The starting design was a helical minibinder of 88 residues, directed at a flavin reductase like domain-containing protein from Actinomycetota. It had no well-defined way of sitting on this target, so none of its side chains could yet be assigned a partner. All structures and binding effects described here were computed, not measured.

Target sequence: MSVEITQVCSAVMEHVAHGVAVLTLIDDAGVRRGMTVGSLTAASAEPPTVLVCIRNRASMHPFLTPGRPVGLSILGPGQSAVSNGFAFGVEDPFAVFPCHAEAGVPIVVGGTAYLTGRVDRALVNHDTTVVIVGVDHGAVLAEGALVHWMRDYYGGLVPVGG

Starting binder sequence: SVEAFLDSLEEPTPESLAEAYKILVKSGAYSPQRIMDDVKPVLKKLSKKEQIEFYRLVWEFEIEYAKENGFSEQNIKDDQGLLDYVNQ

Folding the sequences together gives this model.
Amino acid sequence: MSVEITQVCSAVMEHVAHGVAVLTLIDDAGVRRGMTVGSLTAASAEPPTVLVCIRNRASMHPFLTPGRPVGLSILGPGQSAVSNGFAFGVEDPFAVFPCHAEAGVPIVVGGTAYLTGRVDRALVNHDTTVVIVGVDHGAVLAEGALVHWMRDYYGGLVPVGG
Amino acid sequence: SVEAFLDSLEEPTPESLAEAYKILVKSGAYSPQRIMDDVKPVLKKLSKKEQIEFYRLVWEFEIEYAKENGFSEQNIKDDQGLLDYVNQ
């Protein structure tokens, strides 16, 4: 019974198309960490904040505390491999996918945009934490979007009405 | 739950952990990334060599699963690239 509603919710959420970003930070041992996120959304305009939802069991979760510098790399249409590589986050995706440093955090090369900032607050919600990030810097670098929908990736968006 | 299922494994190996991953993906209830969040604490208890073997098994599965389910040719090629990297 309870598994059925979990499966229904998962299936419904697959119908919600979303962009793809990589959340990055430097941990307490000085090691680069990154994970793919599909939950990035604007949170407030003044001051500018965004949020992501992070499972409490994610290896990055203990470091997502107020004041932690973080990066958000917005992936472009040709970067589905980057998305998959950072989704497992274990074989050192930084050895496979080039990054550059911005404000002391890694930013994935080749994305359409990025933000850097600091964790403002983290709000636990059962097995997940809503992490609000205060935005410090950013840039728009290119047109296009990598979109995740129905468990696959799309990059060639067509305007409605042509 | 995913955590309870994984915690029930006796003496996990790369093979048994990869098999558990496959079962959970095929269930359709959880995304691969969500499953991996729960797998990583168990995986970290294995040796580095065993962790690499786990990833090899998982990427081989991901490629076959994508082919069987008609996912895009580009995503299959991207997965193959990651498998090639792990096999180096």
């Amino acid at each position: 019974m309870s598994v059925e509603i979990t499966q229904v919710c998962s299936a419904v959420m697959e119908h919600v198309a979303h962009g793809v970003a990589v959340l990055t930070l430097i941990d307490d041992a000085g090691v680069r960490r990154g994970m793919t996120v599909g939950s990035l959304t604007a949170a407030s305009a003044e001051p500018p904040t965004v949020l992501v939802c992070i499972r409490n069991r994610a290896s990055m979760h203990p470091f997502l505390t107020p004041g932690r510098p973080v990066g958000l790399s917005i992936l472009g249409p040709g970067q589905s491999a980057v998305s998959n590589g950072f989704a497992f986050g274990v074989e050192d995706p930084f050895a496979v996918f080039p990054c550059h440093a911005e404000a002391g955090v890694p930013i994935v090369v080749g994305g359409t945009a990025y933000l850097t900032g600091r964790v403002d607050r983290a709000l636990v919600n059962h097995d997940t934490t809503v992490v609000i990030v205060g935005v410090d810097h950013g840039a728009v670098l290119a047109e296009g979007a990598l979109v995740h929908w129905m468990r696959d990736y799309y990059g060639g968006l067509v305007p409605v009405g042509g | 739950s995913v955590e309870a299922f994984l915690d029930s494994l006796e003496e996990p190996t790369p093979e048994s952990l990869a098999e558990a991953y496959k079962i959970l993906v095929k269930s359709g209830a959880y995304s691969p990334q969500r499953i991996m969040d729960d797998v990583k604490p168990v995986l970290k208890k294995l040796s580095k060599k065993e962790q690499i073997e786990f990833y090899r098994l998982v990427w081989e599965f991901e490629i076959e699963y994508a082919k069987e389910n008609g996912f895009s040719e580009q995503n299959i090629k991207d997965d193959q690239g990651l498998l090639d990297y792990v096999n180096q």

Each mutant was built on the best design so far, called the reference, and compared with it. Substitutions always refer to the binder.

With Q33E/Y65F, the binder's predicted engagement with the target was preserved. Q33E added a negative charge to helix 3, and Y65F removed a hydroxyl from helix 4. The mutant's position was as uncertain as before, leaving no contacts to interpret, and the starting design remained the reference.

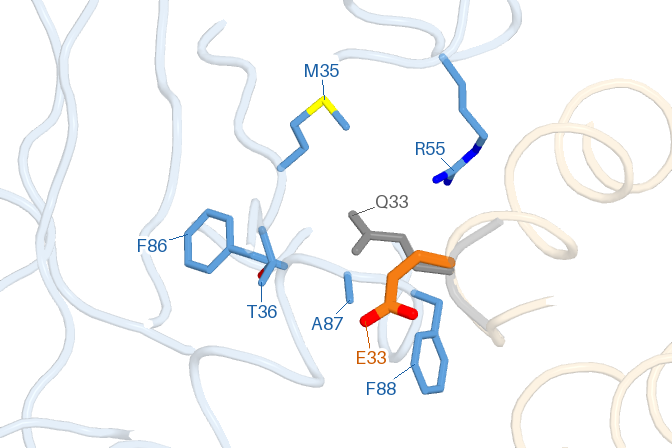
Q33E near target M35, T36, R55 and F86 to F88, with the old side chain in gray, the new one in orange and target residues in blue. Each close-up shows one of several predicted models, with close polar atoms joined by dashes; a bond that most other predictions lack is treated as absent in the text.

Set against the reference, K40I/Y55F/E62Q was computed to be worse. It removed a positive charge from helix 3, and a hydroxyl and a negative charge from helix 4. Neither design settled into a reliable pose, so contacts could not explain the decline.

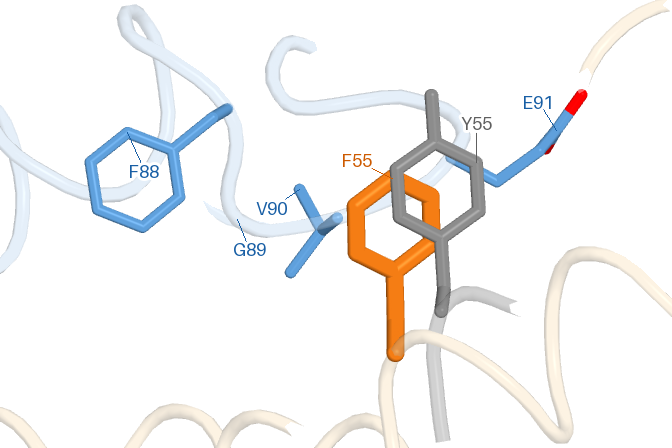
Y55F with target F88, G89, V90 and E91.

With Q33E/R34F applied, predicted binding was maintained. Helix 3 gained an acid and exchanged an arginine for an aromatic ring. Even this considerable shift in charge did not give the binder a definite placement, and the pair was set aside.

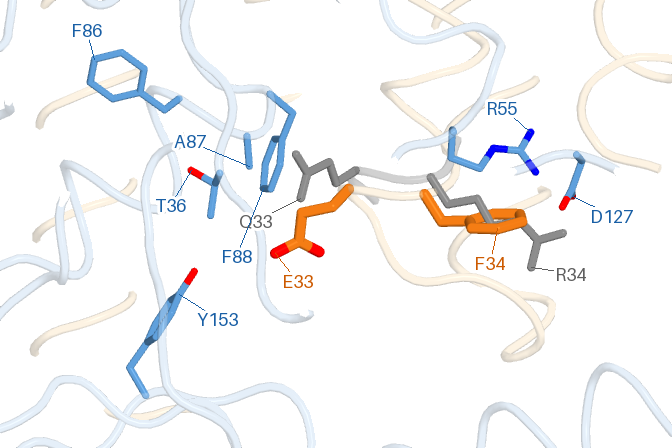
Q33E and R34F with target residues including T36, R55, F88 and D127.

I52E/W59K/N75R likely made a poorer binder than the reference. Two hydrophobic residues in helix 4 became charged, and helix 5 gained an arginine. Such exchanges can weaken a small protein's core or its binding face, but without a trustworthy pose the cause remained open.

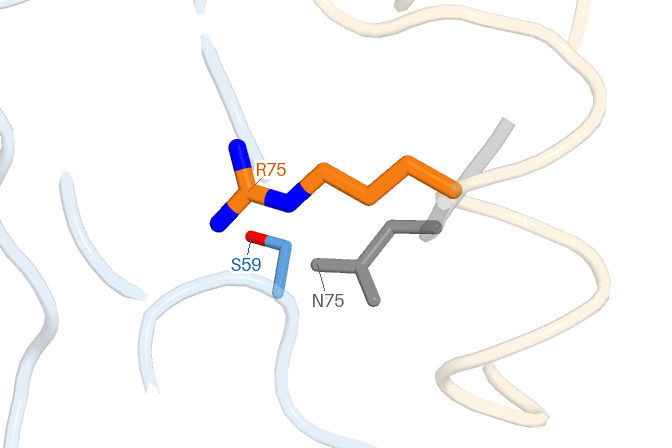
N75R with target S59, the old binder laid onto the new pose.

When the binder took on P32R/Y65F, its modelled engagement stayed about the same. This time contacts could be described: the new R32 in helix 3 lay against target F88, while F65 grazed target R151. However, R32 also brought its positive charge close to that of R151, and repulsion may have offset the packing. The reference was unchanged.

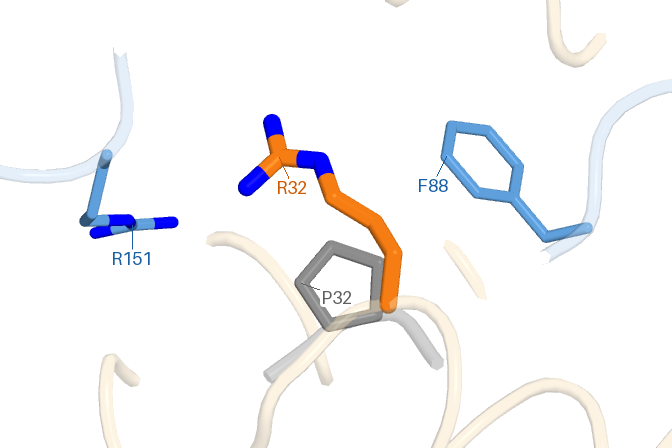
P32R with target F88 and R151.

The comparison for N75F/Y85L came out worse in the model. Both substitutions lay in helix 5, one adding an aromatic ring and the other removing one. The binder again lacked a dependable pose, so neither could be tied to a particular interaction.

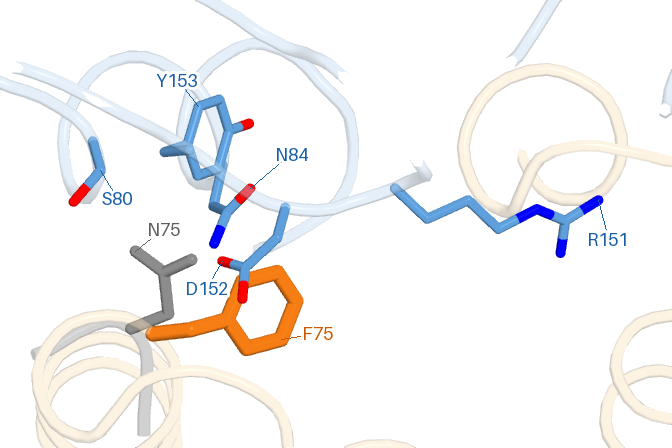
N75F with target S80, N84, R151, D152 and Y153.

With R34Y/W59F in place, predicted binding was greatly enhanced, and the binder now had a defined position. In helix 3, Y34 packed against target R55, hydrogen-bonded to it through the binder's backbone, and formed another hydrogen bond with target D127. In helix 4, F59 rested on target F88 and V90.

A tyrosine can lie along an arginine while offering its hydroxyl to an acid, whereas the old R34 might have been repelled by target R55. Phenylalanine, for its part, suited a hydrophobic patch. Since the substitutions arrived together, neither could take sole credit. Both were carried forward in the new reference.

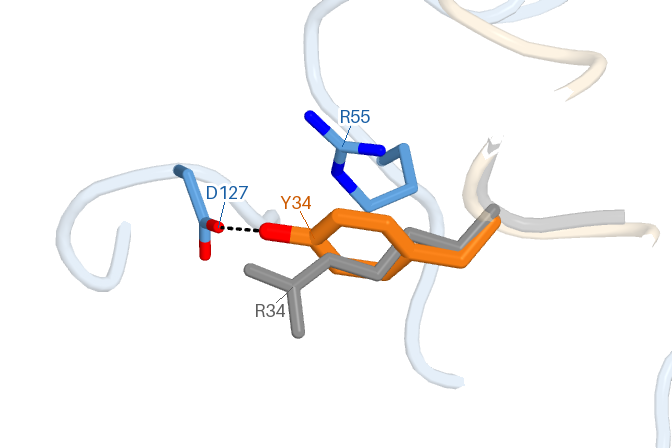
R34Y with target R55 and D127.

A29I/N75M likely gave a better binder than that reference. In the loop before helix 3, I29 kept the packing that alanine had made on target Q7, and its backbone hydrogen-bonded to target S10, a role that binder G28 gave up. In helix 5, N75 had hydrogen-bonded to target D152, whereas M75 packed against both D152 and Y153. Binder F71 also gained contact with D152.

The larger nonpolar side chains plausibly covered enough surface to outweigh the lost asparagine hydrogen bond. This double mutant became the reference.

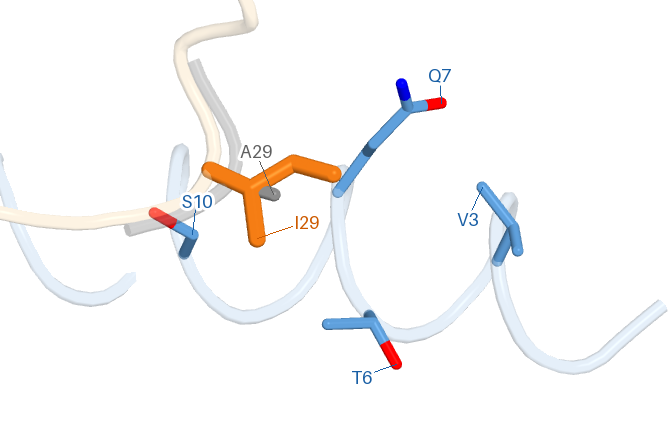
A29I with target V3, T6, Q7 and S10.

Once the binder carried D37E/F59W, its predicted engagement was severely impaired. E37 in helix 3 retained the aspartate's packing on target R55 and A58 and added a salt bridge to R55. The restored W59 kept contact with target F88 but exchanged V90 for G89, hydrogen-bonding to that glycine's backbone.

These local gains came with losses elsewhere. Binder Y21 left target F88, binder Q33 left target T36, and the backbone of binder D38 lost its hydrogen bond to target R57. The bulkier side chains may have shifted the binder, a reminder to inspect the whole interface before trusting a new salt bridge. The mutant was discarded.

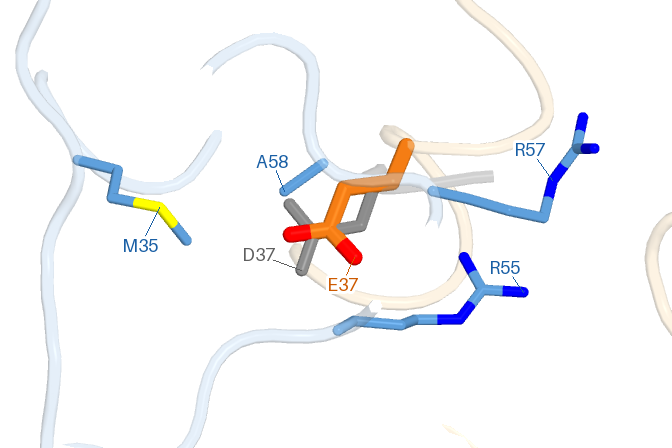
D37E with target M35, R55, R57 and A58.

Relative to the same reference, Y55R/F59W was computed to be worse. Binder Y55 in helix 4 had packed on target F88 and V90 and hydrogen-bonded to the backbone of F88 and G89. Arginine kept only the bond to F88. W59 again reached G89 in place of V90, and binder Y21, Q33 and D38 lost the same contacts as in the preceding mutant.

That recurrence suggested that the shared tryptophan altered how the binder sat. With both positions now off target V90, thinner hydrophobic packing was a plausible cost as well. The pair was not adopted.

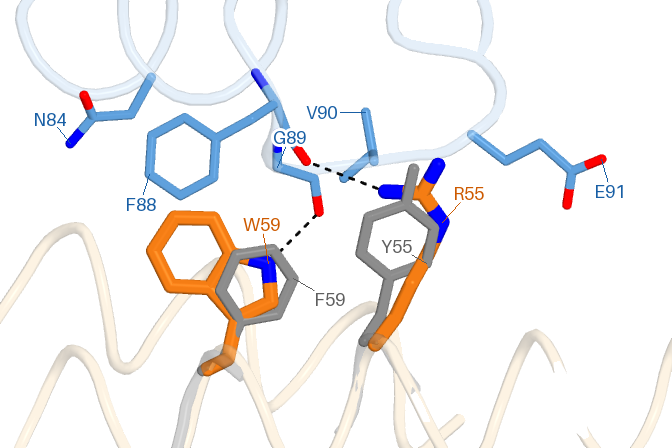
Y55R and F59W with target N84, F88, G89, V90 and E91.

With F71K/Y85L applied, predicted binding was reduced. F71, in the loop before helix 5, had packed against target R151 and D152, while lysine made only a hydrogen bond to the backbone of target M150. Binder Y85 had covered target V90, E91 and V96 and hydrogen-bonded to the backbone of E91 and D92. Leucine retained just the packing on E91 and V96.

Binder K40 gained a hydrogen bond to the backbone of target A87, but this apparently could not make up for two lost aromatic side chains. The reference stood.

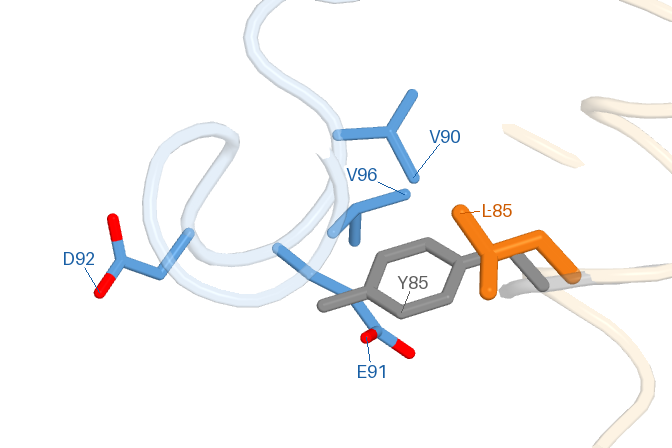
Y85L with target V90, E91, D92 and V96.

P41A/D79E was also likely a poorer binder than the reference. Position 41 in helix 3 only brushed target R57, whether proline or alanine. In helix 5, D79 had lightly touched target N84, and E79 found no stable partner.

Such marginal contacts explained little, but others changed too. Binder Y21 and V58 came off target F88, and binder D38 lost its backbone bond to target R57, although binder K40 gained a bond to the F88 backbone. Replacing the proline may have changed the shape of helix 3. Neither substitution was kept.

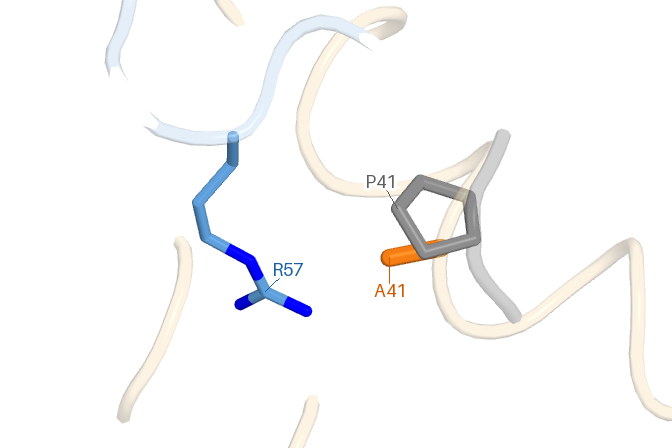
P41A with target R57.

When the binder took on Y55R/F59W/L82F, its predicted engagement was enhanced. L82 in helix 5 had touched only target N84 and G85, whereas F82 spread across A81, N84, G85, G89, V90 and F97. Binder R55 kept a hydrogen bond to the target F88 backbone and now packed along V90 and E91. W59 lay on target F88 and G89, bonding to the G89 backbone. The gain came despite binder Y21 leaving target F88, binder Q33 losing its packing on target T36, and binder Y34 losing its bond to target D127.

Because Y55R/F59W alone had fared worse against the same reference, L82F made the difference in this background. Its ring probably filled space left open by the target's small alanine and glycines while reaching the hydrophobic V90 and F97. Whether it would have helped on its own was untested. All three substitutions entered the new reference.

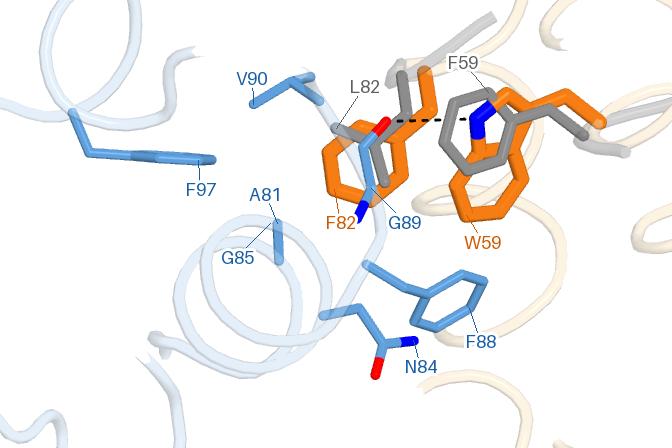
L82F and F59W with target A81, N84, G85, F88, G89, V90 and F97.

Against this reference, G28Q/F82D/Y85F was computed to be far worse, and the binder no longer held a definite pose. Previously, the backbone of loop residue G28 had hydrogen-bonded to target R151, F82 had filled its broad patch, and Y85 had rested on target V90 and V96.

Putting a small charged aspartate into a largely nonpolar site was a plausible cause. However, losing the glycine's backbone freedom or the tyrosine's hydroxyl could also have contributed. The mutant was discarded.

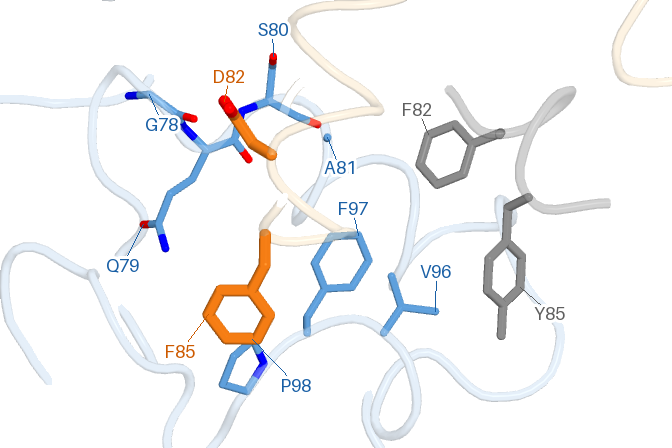
F82D and Y85F with target residues including S80, A81, V96 and F97, the mutant laid onto the earlier design's pose.

With E62Q/F71A applied, predicted binding was sharply reduced. Position 62 in helix 4 made only glancing contact with target F88 before and after. Alanine at 71, by contrast, lost the ring's packing on target R151 and scarcely reached D152. The contacts pointed to the missing phenylalanine, consistent with the earlier mutant containing F71K, though an effect of removing the E62 charge could not be excluded.

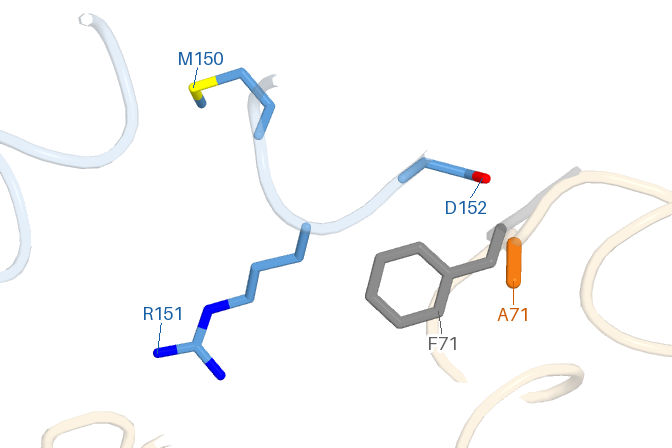
F71A with target M150, R151 and D152.

The best design overall was therefore the one reached with Y55R/F59W/L82F. It differed from the start by A29I/R34Y/Y55R/N75M/L82F, position 59 having returned to tryptophan. It was predicted to bind far better than the starting design, with a confidently modelled interface.

Final binder sequence: SVEAFLDSLEEPTPESLAEAYKILVKSGIYSPQYIMDDVKPVLKKLSKKEQIEFRRLVWEFEIEYAKENGFSEQMIKDDQGFLDYVNQ

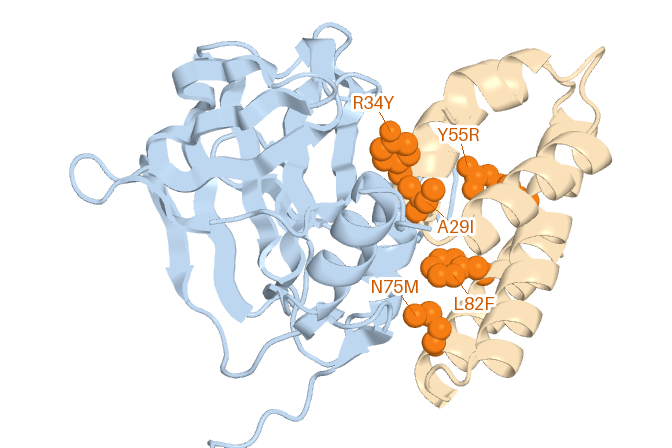
The final complex, with the target in pale blue, the binder in pale orange and side chains that differ from the start as orange spheres.

For this target, the predictions favored broad packing on the surface from A81 to F97. Binder F82 made the widest contact there, Y85 covered V90 and V96, and P32, M36 and W59 gathered around F88. Tryptophan at 59 and arginine at 55, both bonding to the target backbone, were favored only in the company of F82. Around target R151 to Y153, the preferred design offered an aromatic ring at binder position 71 and a flexible nonpolar methionine at 75, with S72 hydrogen-bonding to D152.

The target's R55 and R57 were met by the binder's aromatic Y34 and acidic E3 and D38, the acids forming salt bridges. Elsewhere, binder I29 packed on target Q7, and binder D78 hydrogen-bonded to target S80 and A81. The predictions disfavored combinations that removed the rings at 71, 82 or 85, put charge at 82, or bought a local polar bond at the expense of contacts across the rest of the interface.